A minibinder against ribosomal protein bL9

An isoleucine on a short strand lay at the centre of this site, offering its backbone for hydrogen bonding and its side chain for packing. Helices rich in glutamate, lysine and alanine flanked it. The target was large ribosomal subunit protein bL9 from Candidatus Yanofskybacteria, possibly a single domain of it. All structures and binding outcomes described here were computed, and none was measured.

Target sequence: MKVIILQNIKGFGQTGDIKNVPDGYGRNYLLPRGLAKIATNQAEKEAGILKNKREIILSQEKEKAKEAADKLNGLTVELSAKASKTGKLFAAVSKEELLGKIAEATGIILNTDTINLKEHDGHLKQLGEHVVELDLAPDIKTTVTVKISESK

Starting binder, 71 residues: GPSSKFVIFSREEAAELLRLLREVIRRRSRRFSERDSARALMRYLVRLLEESGGSFESAKRKLRRALRRFQ

Co-folded model of the target and the binder:
């Protein structure tokens, strides 16, 4: 039987998907639980419209992420900080400080979720150059270089 | 949502928002360091843009209202 998925089902389908399912599965599991409905001509038309809207939105977000990645690729941001003789910073550089420098340099305002500092335990602690990954969208990542120099 | 990770402005637009936001924070805070300023700035800006749907004009309008409250 042909059905329209009404609720996201992990490993099976997303809301609005049209699928052919075994009749037993449809009649005894999906339909009674409200997880799907029978794909009438009108229901298929409505589901197709929603799917197309979702695809357009995702394509637009992907293009925006590519644009941001292109503008950020190869960017070097510079910071000054007080450090010990060994180059350890007295106060670590946070994600928010890094994202502020990026915003000033490019106009791109990044959420803290975009910056990956797991290899740095969530912040930068030393002078020098650090390559930091930005995760802008699924399969769209870029890097920036953070140069931390000693302040007077 | 998929658009929640970042917003692309021109450098001029971002500079204007940051300028207004620095003034709002300066008026709210009795103690203010440059590093605490950067941290506070980015947290406020991200929240503001979420509430404004990433609109430059909406965010700018909200910041100007906030400035009037903290005169």

That isoleucine was the target's Ile109. Binder Lys5, Val7 and Phe9 made backbone hydrogen bonds to target Asn111, Ile109 and Gly107, respectively, while two binder helices rested alongside. Below, residues numbered under 60 belong to the binder and higher ones to the target.

The first step was K5G+F9H+R43Y. Besides their backbone bonds, Lys5 had touched Thr114 and formed a salt bridge with Asp135, and Phe9 had packed against Ile109. Arg43 had no lasting contact. The variant was predicted to bind far less strongly than the starting design. It could not be placed reliably on the target. Both ends of the paired segment may have been loosened, but no single substitution could be blamed.

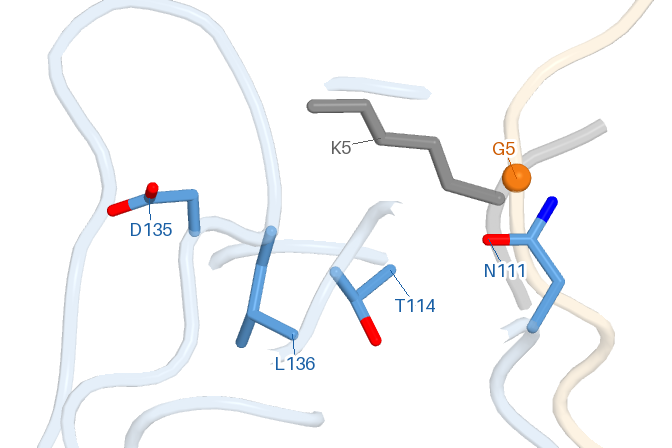
K5G near target Asn111, Thr114, Asp135 and Leu136, with the old side chain gray, the new one orange and target residues blue. Only one of the repeated predictions is pictured each time, with dashes for its possible hydrogen bonds; the text follows the consensus of the predictions, so the two can differ.

Next came F6M+L18R+L45W. Phe6 had sat among Lys64, Ala65, Ala68, Leu110 and Leu136, Leu18 had grazed Glu104, and Leu45 had lain against Ile109. The computed verdict was a severely impaired binder. No dependable arrangement emerged, so crowding by the tryptophan was only one possible cause.

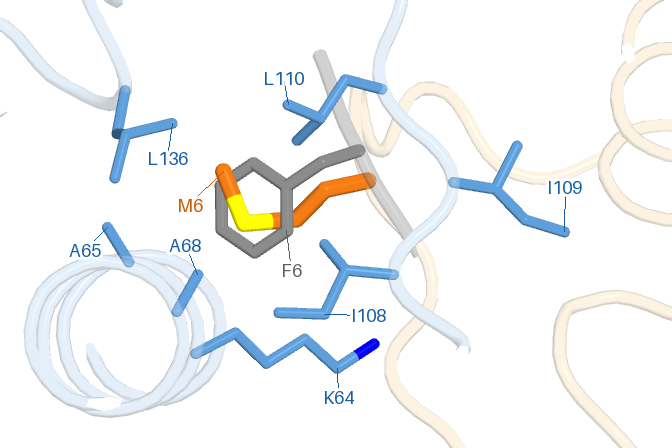
F6M among target Lys64, Ala65, Ala68, Leu110 and Leu136.

F6M+F9Q+V46S changed the same two phenylalanines, on Leu110 and Ile109 respectively, and Val46, which had touched Asn111 from the second helix. With these substitutions, modelled binding was much less tight, and the binder's position was again uncertain. Making two nonpolar contacts polar may have contributed, and the methionine's share was unknown.

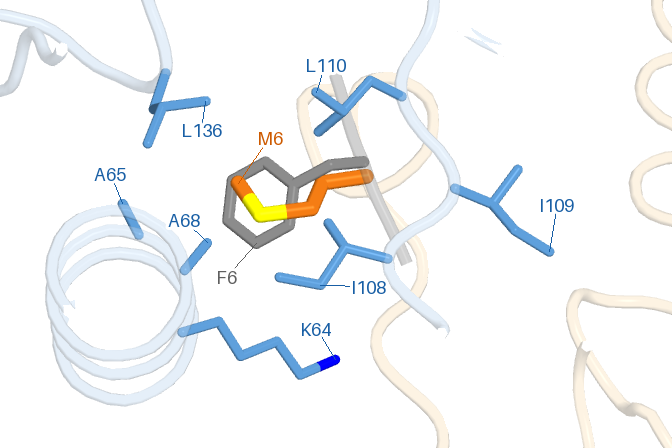
F6M beside target Ile108, Ile109, Leu110 and Leu136.

K5R replaced only the lysine that paired with Asp135. This variant seemed, in prediction, to bind about as strongly as the starting design, which was retained. Arginine kept the Asn111 bond, touched Thr114 and Leu136, and exchanged the salt bridge for a hydrogen bond to the backbone of Asp135. The ion pair was apparently replaceable.

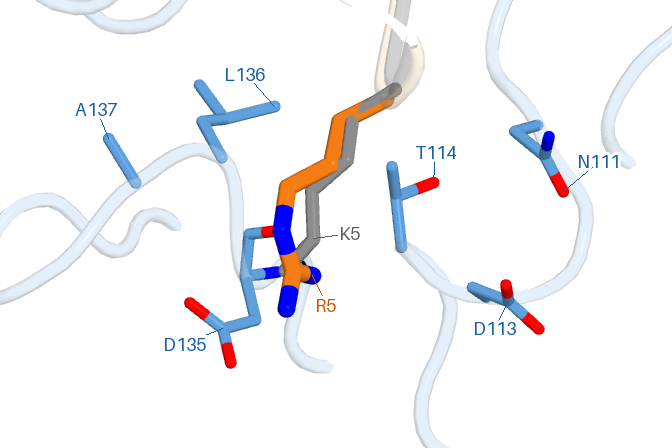
K5R near target Asn111, Thr114, Asp135 and Leu136.

V46W enlarged a side chain that had reached only Asn111. The predicted verdict was an improved binder, and it became the best design so far. Tryptophan spanned Ile109, Leu110 and Asn111, its broad ring probably covering strand surface that valine could not. Elsewhere, Ser3 gained a hydrogen bond to Glu61, and Met42 left Gly100.

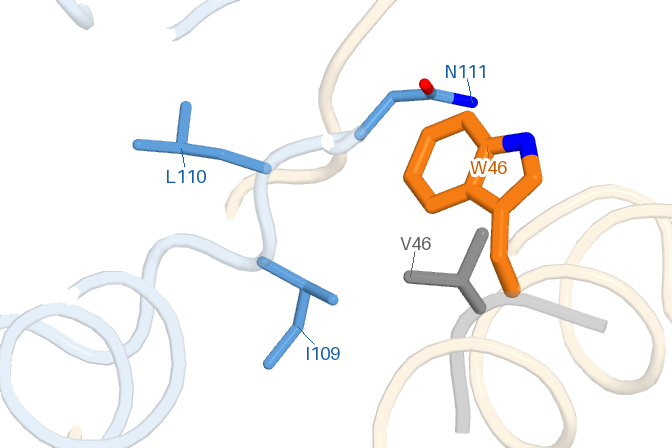
V46W against target Ile109, Leu110 and Asn111.

F6K then altered the binder's strand where it lay between the target's Lys64 helix and Leu110 and Leu136. With F6K, the binder was expected to hold far less tightly than the best design so far. Lysine kept Lys64 and Ala65 but lost Ala68 and both leucines. A positive charge probably suited neither this nonpolar hollow nor the neighbouring Lys64.

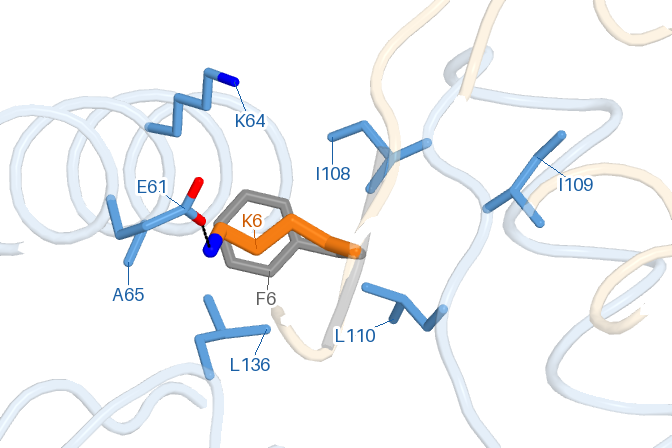
F6K near target Lys64, Ala65, Leu110 and Leu136.

In V7F+R11W+R39H, Val7 had been backbone-bonded to Ile109, Arg11 had packed against Ala105 and Thr106, and Arg39 had formed a salt bridge with Glu96. The variant was predicted to bind less strongly than the best design so far. Phe7 kept the backbone bond, Trp11 only brushed the target, and His39 made a hydrogen bond to Glu96 in place of the salt bridge. Either arginine's loss, or the added bulk at position 7, could have mattered.

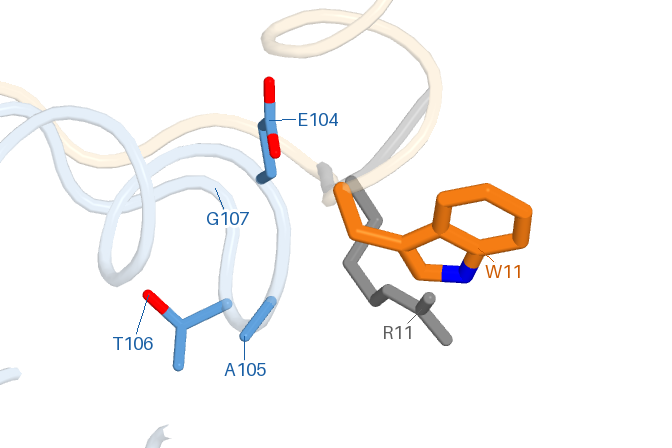
R11W beside target Glu104, Ala105, Thr106 and Gly107.

A14I+M42K+W46S followed. Ala14 had rested on Gly107, Met42 on Glu96 and Leu99, and Trp46 along the target's strand. The modelled verdict was a greatly impaired binder. Ile14 added Ile109 and Lys42 bonded to the backbone of Leu110, but Ser46 made no lasting contact, and Arg11 left Ala105 and Thr106. Removing the tryptophan plausibly contributed, although its effect was not isolated.

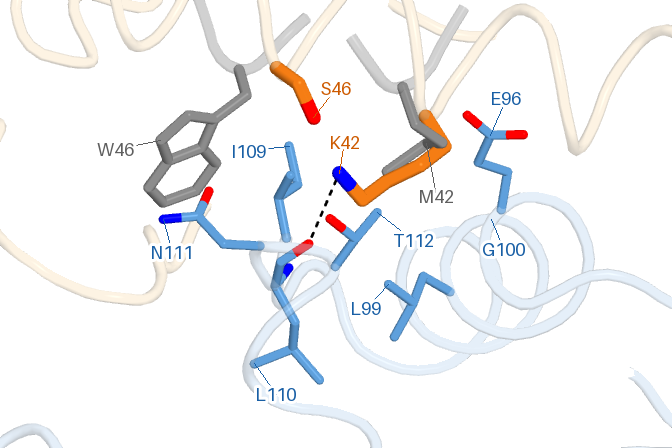
M42K and W46S near target Glu96, Leu99, Ile109, Leu110 and Asn111.

F6V shortened the side chain that spanned the hollow from Lys64 to the two leucines. With F6V, computed binding was just as tight, and Phe6 was retained. Valine kept only Leu110 and Leu136, while Ser4 gained Glu61. Since lysine had lost those leucines, nonpolar contact with them seemed more important than an aromatic ring.

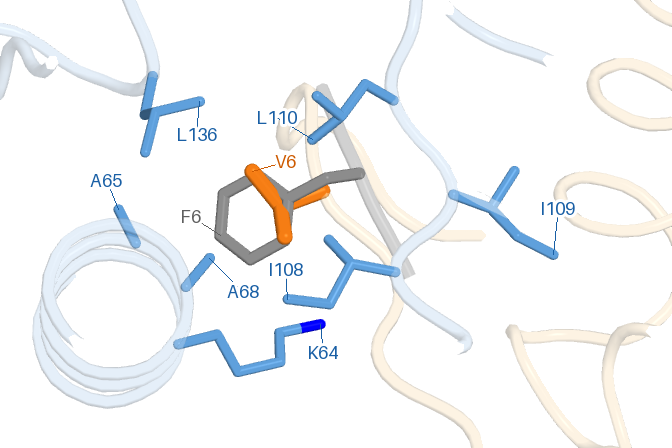
F6V near target Leu110 and Leu136.

S10T changed a loop residue that had scarcely reached Gly107. The variant was predicted to bind about as strongly as the best design so far and was not kept. Threonine was equally peripheral, so its extra methyl group presumably had little to cover.

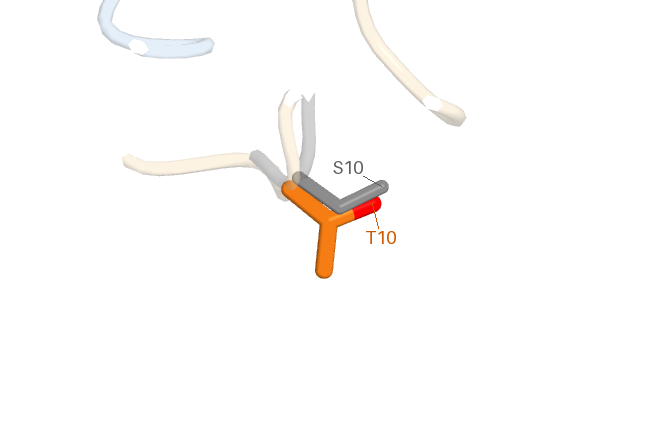
S10T, with no target residue close enough to be drawn.

The next step was K5P+L18M+L49V. Lys5 had held Asn111 and Thr114, though by now not Asp135. Leu18 had skimmed Gly100, Ala103 and Glu104, and Leu49 had packed against Ile109. The computed verdict was an improved binder, and all three substitutions were carried forward. Pro5 kept its contacts and added Leu136, Met18 settled against Glu104, and Val49 lost touch with the target. Met42 regained Gly100, Arg43 replaced Arg39 in the salt bridge to Glu96, and Trp46 left Leu110. Proline may have stiffened the approach to the strand while still accepting a backbone hydrogen bond, but the credit belonged to the combination.

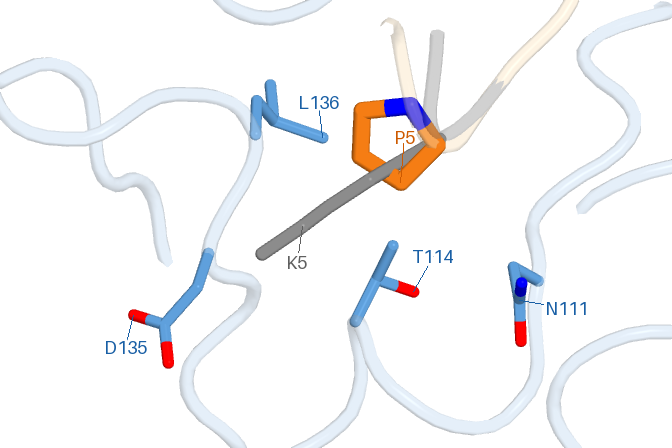
K5P near target Asn111, Thr114, Asp135 and Leu136.

F9Y added a hydroxyl to the residue that bonded to Gly107 and covered Ile109. With F9Y, the binder was predicted to hold just as tightly, and the best design so far stood. Tyrosine preserved both interactions, and its hydroxyl apparently added little.

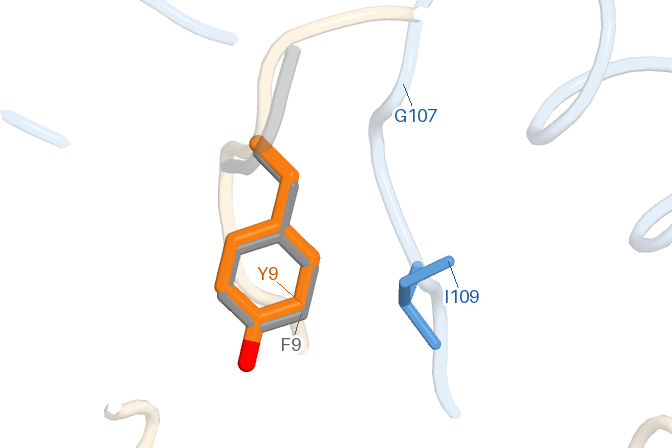
F9Y beside target Gly107 and Ile109.

W46I replaced the ring lying on Ile109 and Asn111. In the prediction, this variant bound less strongly than the best design so far. Isoleucine reached only Asn111, as valine had, and Pro5 lost Thr114 and Leu136. Nonpolar character alone seemed insufficient here without the reach to meet Ile109.

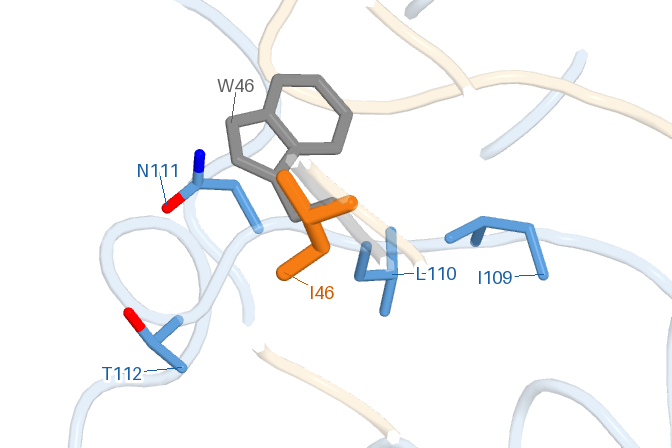
W46I near target Ile109, Leu110, Asn111 and Thr112.

S3H changed the serine hydrogen-bonded to Glu61. The modelled verdict was an equivalent binder, and it was set aside. His3 bonded to Glu61 through its backbone, suggesting little need for a particular side chain.

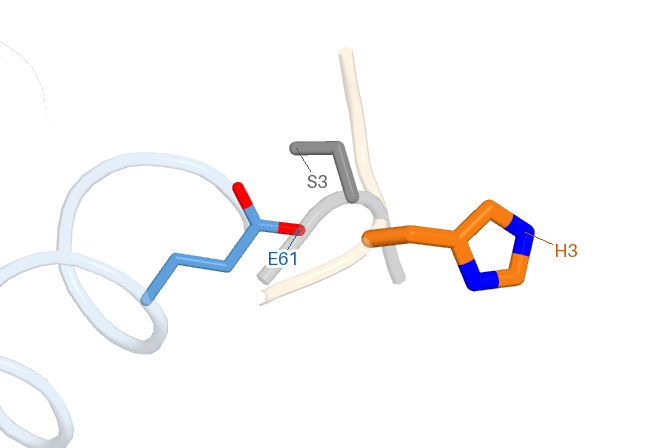
S3H beside target Glu61.

S4L replaced a serine that had only grazed Glu61. With S4L, the binder was expected to hold just as tightly, and Ser4 stayed. Leucine packed against Glu61 and Lys64, but covering these flexible, charged residues apparently gained little.

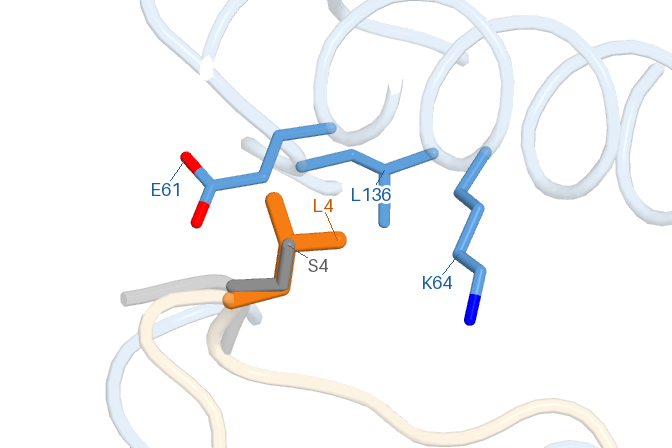
S4L near target Glu61, Lys64 and Leu136.

E50Q removed a charge from a helical position with no lasting target contact. The variant was predicted to bind about as strongly as the best design so far and was not adopted. Glutamine also stayed clear of the target, and renewed contact between Trp46 and Leu110 brought no evident benefit.

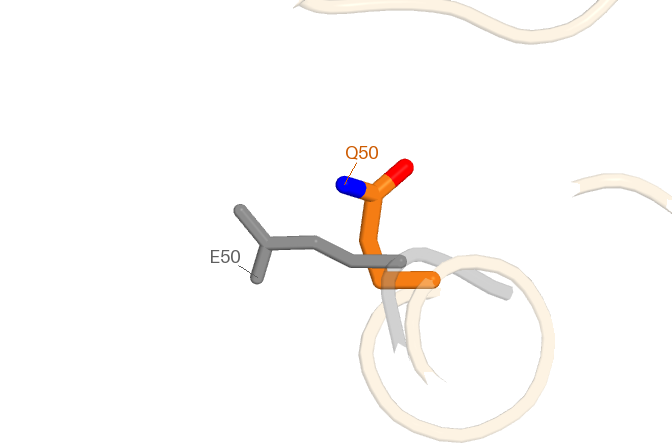
E50Q, with no target residue near enough to be shown.

In S3G+F9L+R22K, Ser3 had bonded to Glu61, Phe9 had met Gly107 and Ile109, and Arg22 had formed a salt bridge with Glu104. The computed verdict was an equivalent binder, leaving the best design so far unchanged. Gly3 and Lys22 lost their contacts, and Leu9 kept only its backbone bond, while Val49 now reached Ile109. The lost interactions seemed dispensable, though that new contact may have compensated.

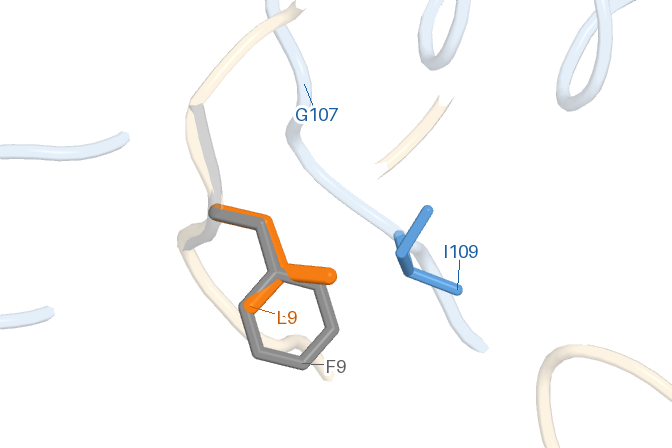
F9L beside target Gly107 and Ile109.

The best design overall carried K5P+L18M+V46W+L49V. It was predicted to bind far more strongly than the starting design, with a confidently modelled interface.

Final binder: GPSSPFVIFSREEAAELMRLLREVIRRRSRRFSERDSARALMRYLWRLVEESGGSFESAKRKLRRALRRFQ

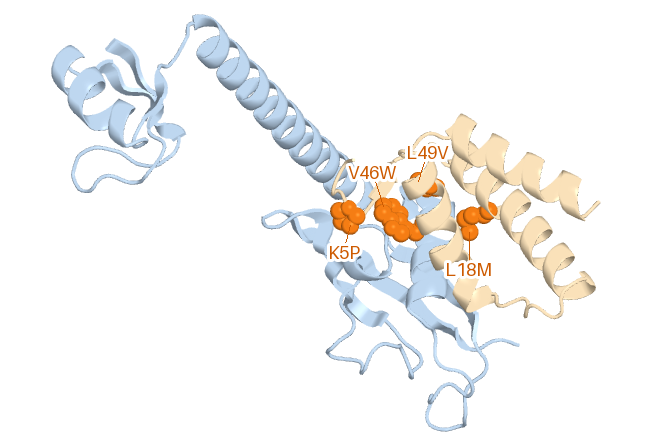
The final complex, with the target pale blue, the binder pale orange and the side chains that differ from the start as orange spheres.

The predictions favored a binder that paired its backbone at positions 5, 7 and 9 with target Asn111, Ile109 and Gly107. Position 6 needed a nonpolar side chain against Leu110 and Leu136, where phenylalanine or valine served and lysine did not. Position 46 did best with a broad ring reaching Ile109, and valine and isoleucine fell short. Position 9 accepted phenylalanine, tyrosine or, within a combination, leucine. Pro5, Met18 and Val49 were favored as a set, alongside the retained packing of Ile8, Arg11, Met42 and Leu45. Extra contact near Glu61 offered little. The changes to avoid, on these predictions, were a positive charge in the leucine hollow, a smaller side chain at position 46, and, less certainly, polar replacements for several packing residues at once.